# Antibody variants against a gammaproteobacterial DUF2845 protein

The target was a DUF2845 domain-containing protein from Gammaproteobacteria.

Target sequence: MMKTTLLAALLLLASLAQASSTLRCGSELISLGDSAWEVLRKCGEPVNQSQLGLKLQRDEYGLRYDVGVEEWIYGPRNGMYHILRFEGGRLRDIRSERNL

Starting antibody Fv, numbered sequentially along each chain: VH: QVQLVQSGAEVKKPGSSVKVSCKASGYTASNGLISWVRQAPGQGLEYLGIILVLLEIPNYNEKFKGRVTITADKSTSTAYMELSSLRSEDTAVYYCARLSIHKFSGRPDTAVWGQGTMVTVSS VL: DVVMTQSPLSLPVTLGQPASISCRSSQSLNDSNGNYRLYWFQQRPGQSPRRLIYKVSNRASGVPDRFSGSGSGTDFTLKISRVEAEDVGVYYCMQLDYPLLTFGQGTKLEIK

The predicted pose of the binder on its target:
């Protein structure tokens, strides 16, 4: 019972996303902080774009403002999908998953 | 099956401004990029700029920077192009287009053009 | 910035004969995967442009197989194997390097 549950948990962990600070698109490299335009130039249009909502941020005076949050999916390439999250038009997260 | 429907023809005086709308409809109409292109009578195609509709982030051809403003209303899937300080040389048909370029998928590139909006600038 | 130069600018063709349109770029149009960012559009009289060819040689959906594209580097060609009356119009090559698009001057195809 416990060994079977542990093995199933380990197999599920093998399918988890890997976070990265960069992604290679052919001969080009994108990095966190890159603009959406730079990502489009280097990697082309994603296979899927989704608006995830708004993210509340605060300035140095504590005033709230919202930025758009968008997710772009690239792939599959070599069995991998690459999921990019943009906040306010800037790349903030890159994760890679073998299965969606 | 995205369709782009533009606002109607306009006649303008020099020095004024014009704002053309482009409504995207059909499957997944609220996503992606909208480009703006114009064509003066008997002339070729000229790029004005582009907008990331969901992020509402534009980019402009430097020739028109300072005179063109491209915006979007993502809730209505509508993009807008405004050209200010109009001159007779701005007389043209103004098109919006959705151009989709894929590098790492098996999806074909696509292009959908609006029907065009004639803008006439005359004194 | 990239300059796209088409030739000829005017192309009278006899029905049923082949036609060839050249497009030259001022810079290589390679993308990061070795595919070229070169596209062809057709504009029939009084109509909006429509896509013909994407990425040098791929026919868009609904484009007859008499249309073909080829080329590499800075030199690209659109061919029509047998011109039909419906092919009258202006043909544009275009490069796309987000966020910038650049068109050639256009080639007016006419039946003589």
């Amino acid at each position: 019972m416990m060994k079977t549950t542990l093995l199933a948990a380990l197999l599920l962990l093998a399918s988890l996303a890997q976070a990265s600070s960069t992604l290679r698109c052919g001969s080009e490299l994108i990095s966190l902080g890159d603009s959406a335009w730079e990502v489009l130039r280097k990697c082309g249009e994603p296979v899927n774009q989704s608006q995830l909502g708004l993210k509340l941020q605060r300035d140095e005076y504590g005033l709230r403002y919202d930025v758009g949050v968008e997710e772009w999916i690239y792939g599959p390439r070599n069995g991998m999908y690459h999921i990019l999250r943009f906040e306010g038009g800037r790349l903030r997260d890159i994760r890679s998953e073998r299965n969606l | 099956q995205v369709q782009l429907v533009q606002s109607g023809a306009e006649v303008k005086k020099p020095g004024s401004s014009v704002k053309v709308s482009c409504k995207a409809s059909g499957y997944t109409a609220s996503n992606g990029l909208i480009s703006w292109v114009r064509q003066a009578p008997g002339q070729g195609l000229e790029y004005l700029g582009i907008i990331l509709v969901l992020l509402e982030i534009p980019n402009y051809n430097e020739k028109f920077k300072g005179r063109v403003t491209i915006t979007a209303d993502k809730s209505t899937s509508t993009a807008y192009m405004e050209l200010s300080s109009l001159r007779s040389e701005d007389t043209a048909v103004y098109y919006c287009a959705r151009l989709s370029i894929h590098k790492f998928s098996g999806r074909p590139d696509t292009a959908v053009w609006g029907q065009g909006t004639m803008v006439t600038v005359s004194s | 910035d990239v300059v796209m130069t088409q030739s000829p600018l005017s192309l009278p063709v006899t029905l049923g004969q082949p036609a060839s349109i050249s497009c030259r770029s001022s810079q290589s149009l390679n993308d990061s995967n070795g595919n070229y960012r070169l596209y062809w559009f057709q504009q029939r009289p009084g109509q909006s442009p429509r896509r013909l060819i994407y990425k040098v040689s791929n026919r868009a959906s609904g484009v007859p197989d008499r249309f073909s594209g080829s080329g590499s580097g800075t030199d690209f060609t659109l061919k029509i194997s047998r011109v039909e009356a419906e092919d009258v119009g202006v043909y544009y090559c275009m490069q796309l390097d987000y966020p910038l698009l650049t068109f050639g001057q256009g080639t007016k195809l006419e039946i003589k």

Every structure and binding outcome described here was computed rather than measured.

## The heavy-chain loops

In the first trial, heavy-chain F104L/S105G left predicted affinity about unchanged, so the starting design remained the reference, the running best on which edits were made. Phe104 had rested against target Cys25, Cys43, Tyr74 and Arg77, whereas leucine reached only target Val47, and glycine gave up Ser105's marginal contacts. A new hydrogen bond from light-chain Arg37 to the target's Arg41 backbone may have compensated.

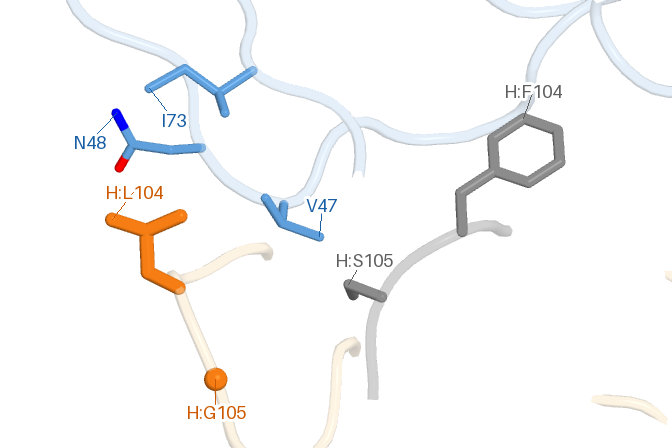
Heavy-chain F104L/S105G near target Val47, Asn48 and Ile73, with the old binder laid onto the new pose, old side chains gray, new ones orange and target residues blue. These views use one predicted model apiece and draw its polar contacts as dashes; the discussion ignores those that don't recur across predictions.

Heavy-chain I101K/F104M was predicted to weaken binding. Ile101 had shared a backbone-to-backbone hydrogen bond with target Glu45, which lysine could in principle keep. The variant could not be placed reliably, so the cause remained unclear.

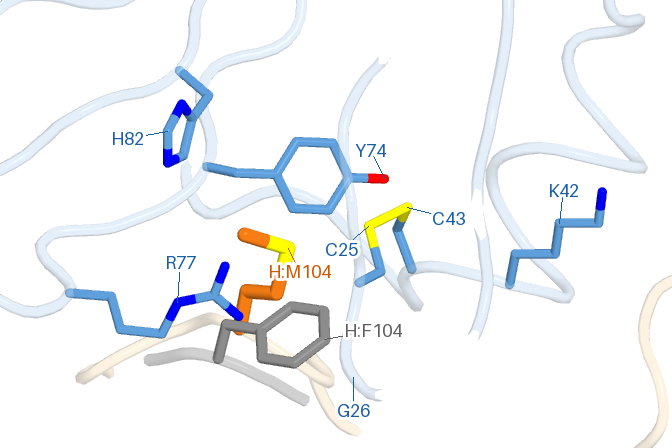
Heavy-chain F104M near target Cys25, Cys43, Tyr74 and Arg77.

With heavy-chain L52S/S100Y, predicted affinity was much lower. Leu52 had lain against target Trp37 and Leu40, while Ser100 only grazed target Glu45. No dependable pose emerged, but serine may have removed hydrophobic cover, or tyrosine may have crowded the interface.

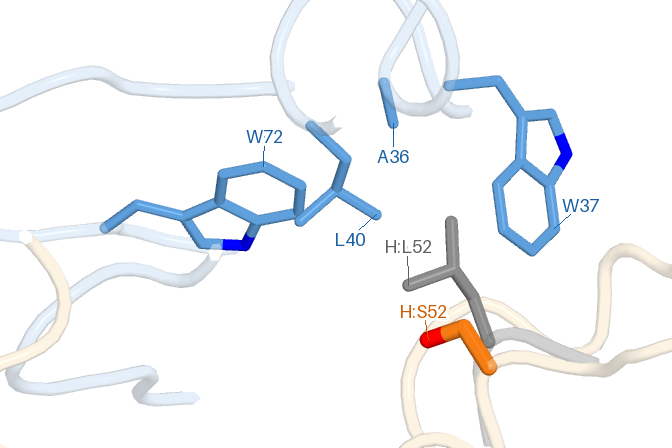
Heavy-chain L52S, laid onto the reference pose, near target Trp37, Leu40 and Trp72.

Heavy-chain L33R/P58G was predicted to bind about as well as the reference and was not kept. Arg33 lost leucine's contact with target Trp37 but still met Leu40, adding a salt bridge to Glu45 and a hydrogen bond to Gln49. These polar gains plausibly balanced the lost packing. Heavy-chain position 58 only brushed the tryptophan either way.

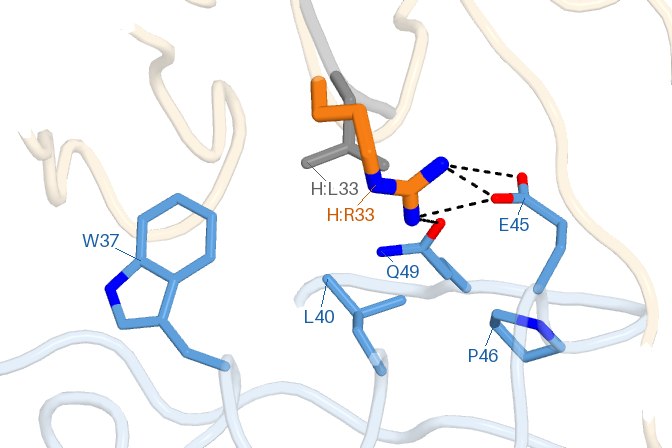
Heavy-chain L33R among target Trp37, Leu40, Glu45 and Gln49.

Predicted affinity decreased sharply with heavy-chain I50D/L54I. Ile50 had contacted target Trp37, and Leu54 target Glu70. Burying a carboxylate against an indole ring seemed the likelier problem, although the paired edits and an uncertain pose left that unproven.

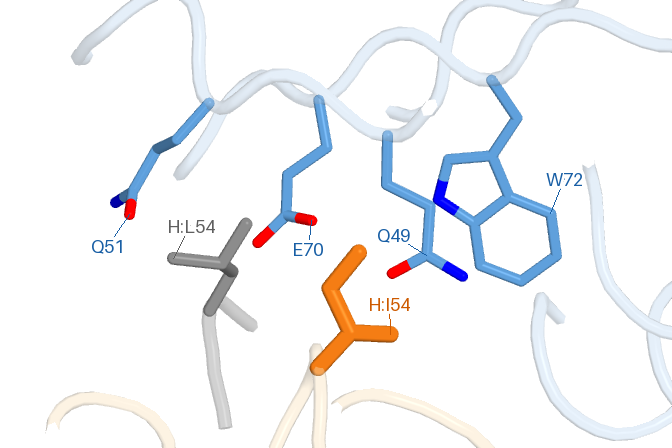
Heavy-chain L54I near target Gln49, Gln51, Glu70 and Trp72.

Heavy-chain L33V/F104M was expected to hurt binding. Val33 kept target Leu40 but traded Trp37 for Glu45, and Met104 retained target Cys25, Cys43 and Tyr74 but lost Arg77. Heavy-chain Lys103 also lost its hydrogen bond to the target's Arg41 backbone, so several small losses may have added up.

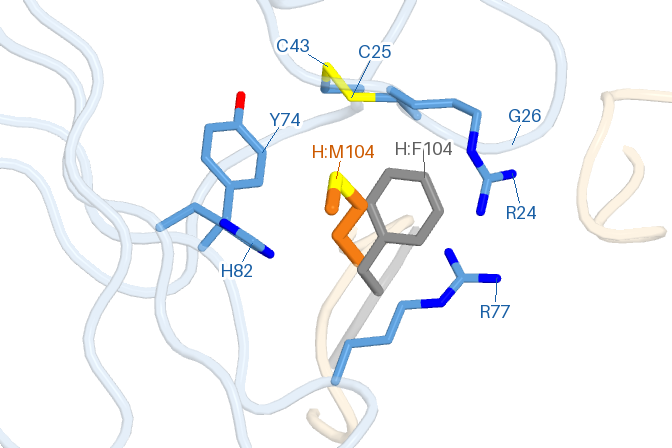
Heavy-chain F104M beside target Cys25, Cys43, Tyr74 and Arg77.

## The CDR3 loops of both chains

Light-chain Y98E/P99L was predicted to bind far worse. Tyr98 had leaned on target Leu40 and Arg41 and hydrogen-bonded to Glu45, while Pro99 met target Trp37. The variant's placement was unreliable, but glutamate would remove the aromatic surface and might repel target Glu45, and replacing proline could reshape the loop.

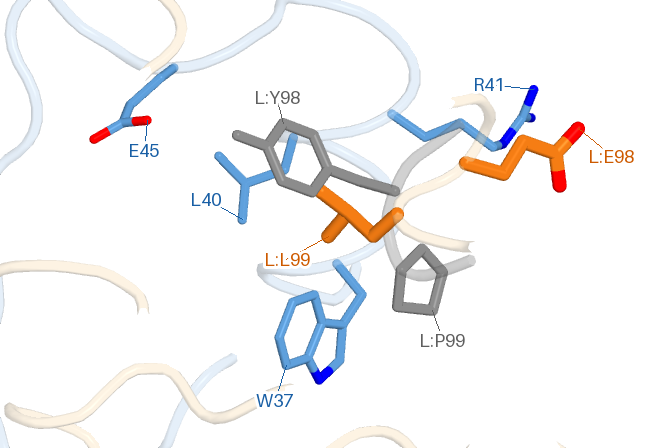
Light-chain Y98E/P99L, laid onto the reference pose, near target Trp37, Leu40, Arg41 and Glu45.

Heavy-chain N59S/R107Y made little difference to predicted affinity, and the reference stood. Ser59 touched target Trp37 as asparagine had, and Tyr107 stayed against target Val47 without arginine's hydrogen bond to its backbone. Heavy-chain Ile101 and Lys103 also lost hydrogen bonds, perhaps offset by a new one from light-chain Arg37 to the target's Leu40 backbone.

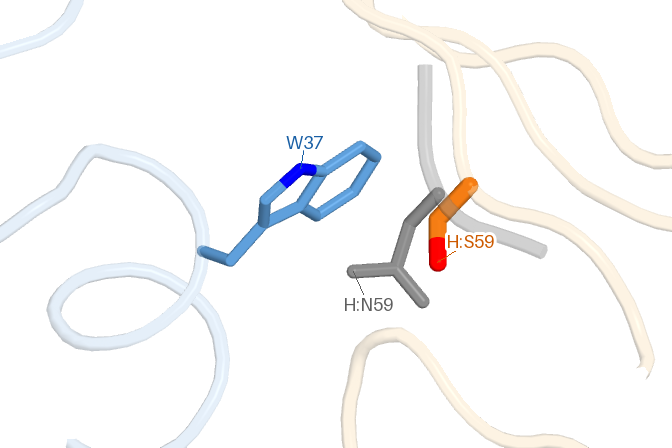
Heavy-chain N59S beside target Trp37.

Predicted affinity also held steady with heavy-chain K103I/F104M, which was not carried forward. The pose shifted: position 103 left target Arg41, Cys43 and Gly44 for Gln49, and Met104 merely skimmed target Val47 and Asn48. New contacts elsewhere, including heavy-chain Ile57 with target Gly89, may have made up the difference.

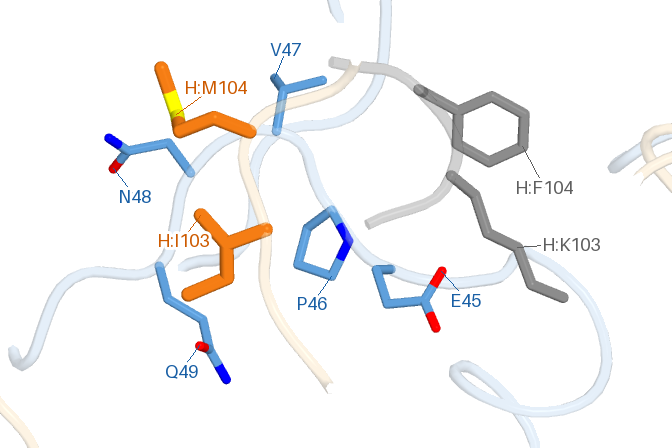
Heavy-chain K103I/F104M near target Val47, Asn48 and Gln49, with the old binder laid onto the new pose.

Combining heavy-chain N31L with light-chain P99Q lowered predicted affinity. Leu31 lost asparagine's faint contact with target Gln49, while Gln99 still met target Trp37. These modest contact changes did not explain the result.

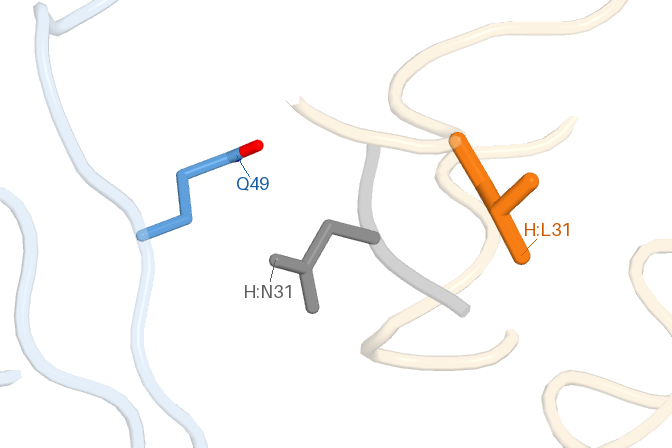
Heavy-chain N31L near target Gln49.

Heavy-chain I101M/S105Y was expected neither to help nor to hurt, and was set aside. Met101 preserved the bond to target Glu45, as befits a main-chain interaction. Tyr105 spread over target Val47, Tyr74 and Gly75, where serine had made little contact, so extra packing alone was apparently not enough.

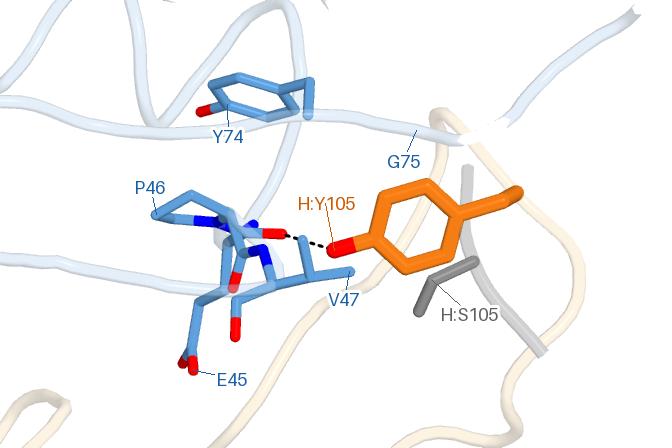
Heavy-chain S105Y near target Val47, Tyr74 and Gly75.

Heavy-chain S105T with light-chain Y98R was predicted to weaken binding greatly. No trustworthy pose was obtained. Because Ser105 had been peripheral, suspicion fell on the loss of Tyr98's ring and the positive charge introduced near target Arg41.

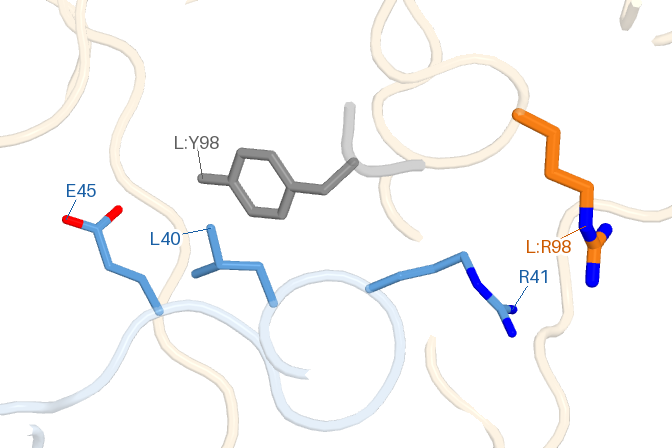
Light-chain Y98R, laid onto the reference pose, near target Leu40, Arg41 and Glu45.

## Heavy-chain contacts with the target's strands

Predicted affinity was lower for heavy-chain N31D/L55D. Asn31 had scarcely reached target Gln49, while Leu55 had sat against target Glu70 and Gly89. Repulsion between heavy-chain Asp55 and that glutamate was plausible, though the pose was too uncertain to show it.

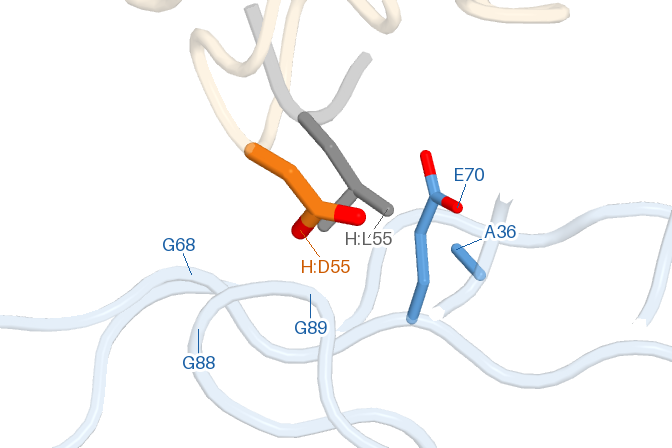
Heavy-chain L55D near target Ala36, Glu70 and Gly89.

Heavy-chain N31Q/L55M was predicted to bind far better and became the reference. Gln31, one methylene longer than asparagine, hydrogen-bonded to target Asn48 and the Gln49 backbone and lay against Gln49. Flexible Met55 kept target Glu70 and exchanged Gly89 for the hydrophobic Ala36, Trp72 and Phe86, while heavy-chain Leu54 moved from target Glu70 to Ser50. Added reach with suitable chemistry probably helped, but the two edits' shares could not be separated.

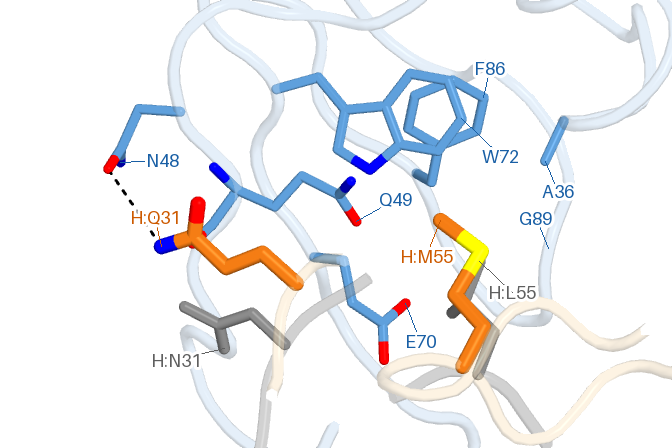
Heavy-chain N31Q/L55M with target Ala36, Asn48, Gln49, Glu70, Trp72 and Phe86.

On that background, heavy-chain L33T/F104Y increased predicted affinity and was carried forward. Tyr104 kept phenylalanine's contacts with target Cys25, Tyr74 and Arg77, added His82, and hydrogen-bonded to the target's Arg24 backbone. The smaller Thr33 held target Trp37 but released Leu40, and the neighboring heavy-chain Gly32 backbone gained a hydrogen bond to target Gln49. Either edit, or both, could have accounted for the gain.

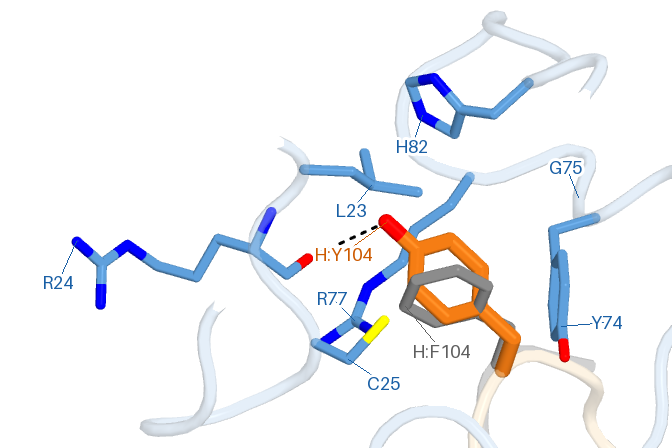
Heavy-chain F104Y among target Arg24, Cys25, Tyr74, Arg77 and His82.

## The whole interface

The best design carried heavy-chain N31Q/L33T/L55M/F104Y with an unchanged light chain, and its predicted affinity was much higher than that of the start.

Final sequence: VH: QVQLVQSGAEVKKPGSSVKVSCKASGYTASQGTISWVRQAPGQGLEYLGIILVLMEIPNYNEKFKGRVTITADKSTSTAYMELSSLRSEDTAVYYCARLSIHKYSGRPDTAVWGQGTMVTVSS VL: DVVMTQSPLSLPVTLGQPASISCRSSQSLNDSNGNYRLYWFQQRPGQSPRRLIYKVSNRASGVPDRFSGSGSGTDFTLKISRVEAEDVGVYYCMQLDYPLLTFGQGTKLEIK

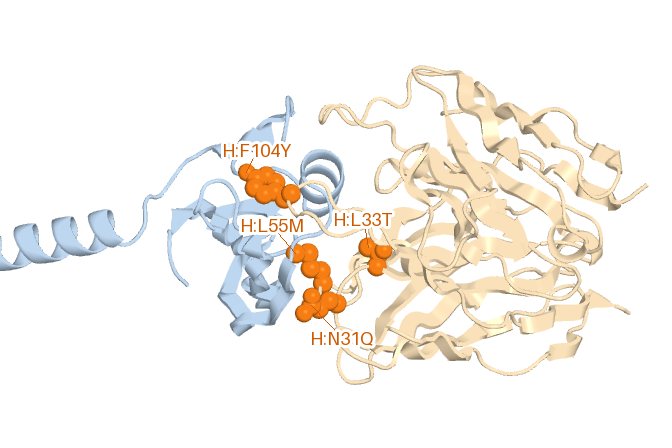
The final complex, with the target pale blue, the binder pale orange and side chains that differ from the start as orange spheres.

The predictions favored a largely hydrophobic collar around target Trp37, built from heavy-chain Ile50, Leu52 and Ile57 and light-chain Tyr98 and Pro99, with that tyrosine also covering target Leu40 and Arg41. Heavy-chain position 101 held target Glu45 through its backbone, with either isoleucine or methionine.

Around this core, the favored heavy-chain residues, introduced in pairs, were a long, neutral amide at 31 for target Asn48 and Gln49, a flexible hydrophobe at 55 for target Ala36, Trp72 and Phe86, a compact threonine at 33, and a hydroxyl-bearing ring at 104 for the patch around target Cys25 and Tyr74. Heavy-chain positions 59, 103, 105 and 107 could change without a clear predicted gain or loss.

Although no edit was tested alone, the predictions argued against aspartate at heavy-chain 50 or 55, serine at heavy-chain 52, either charge at light-chain 98, and replacing light-chain Pro99. They favored keeping the nonpolar core intact while extending chemically matched contacts at its edges.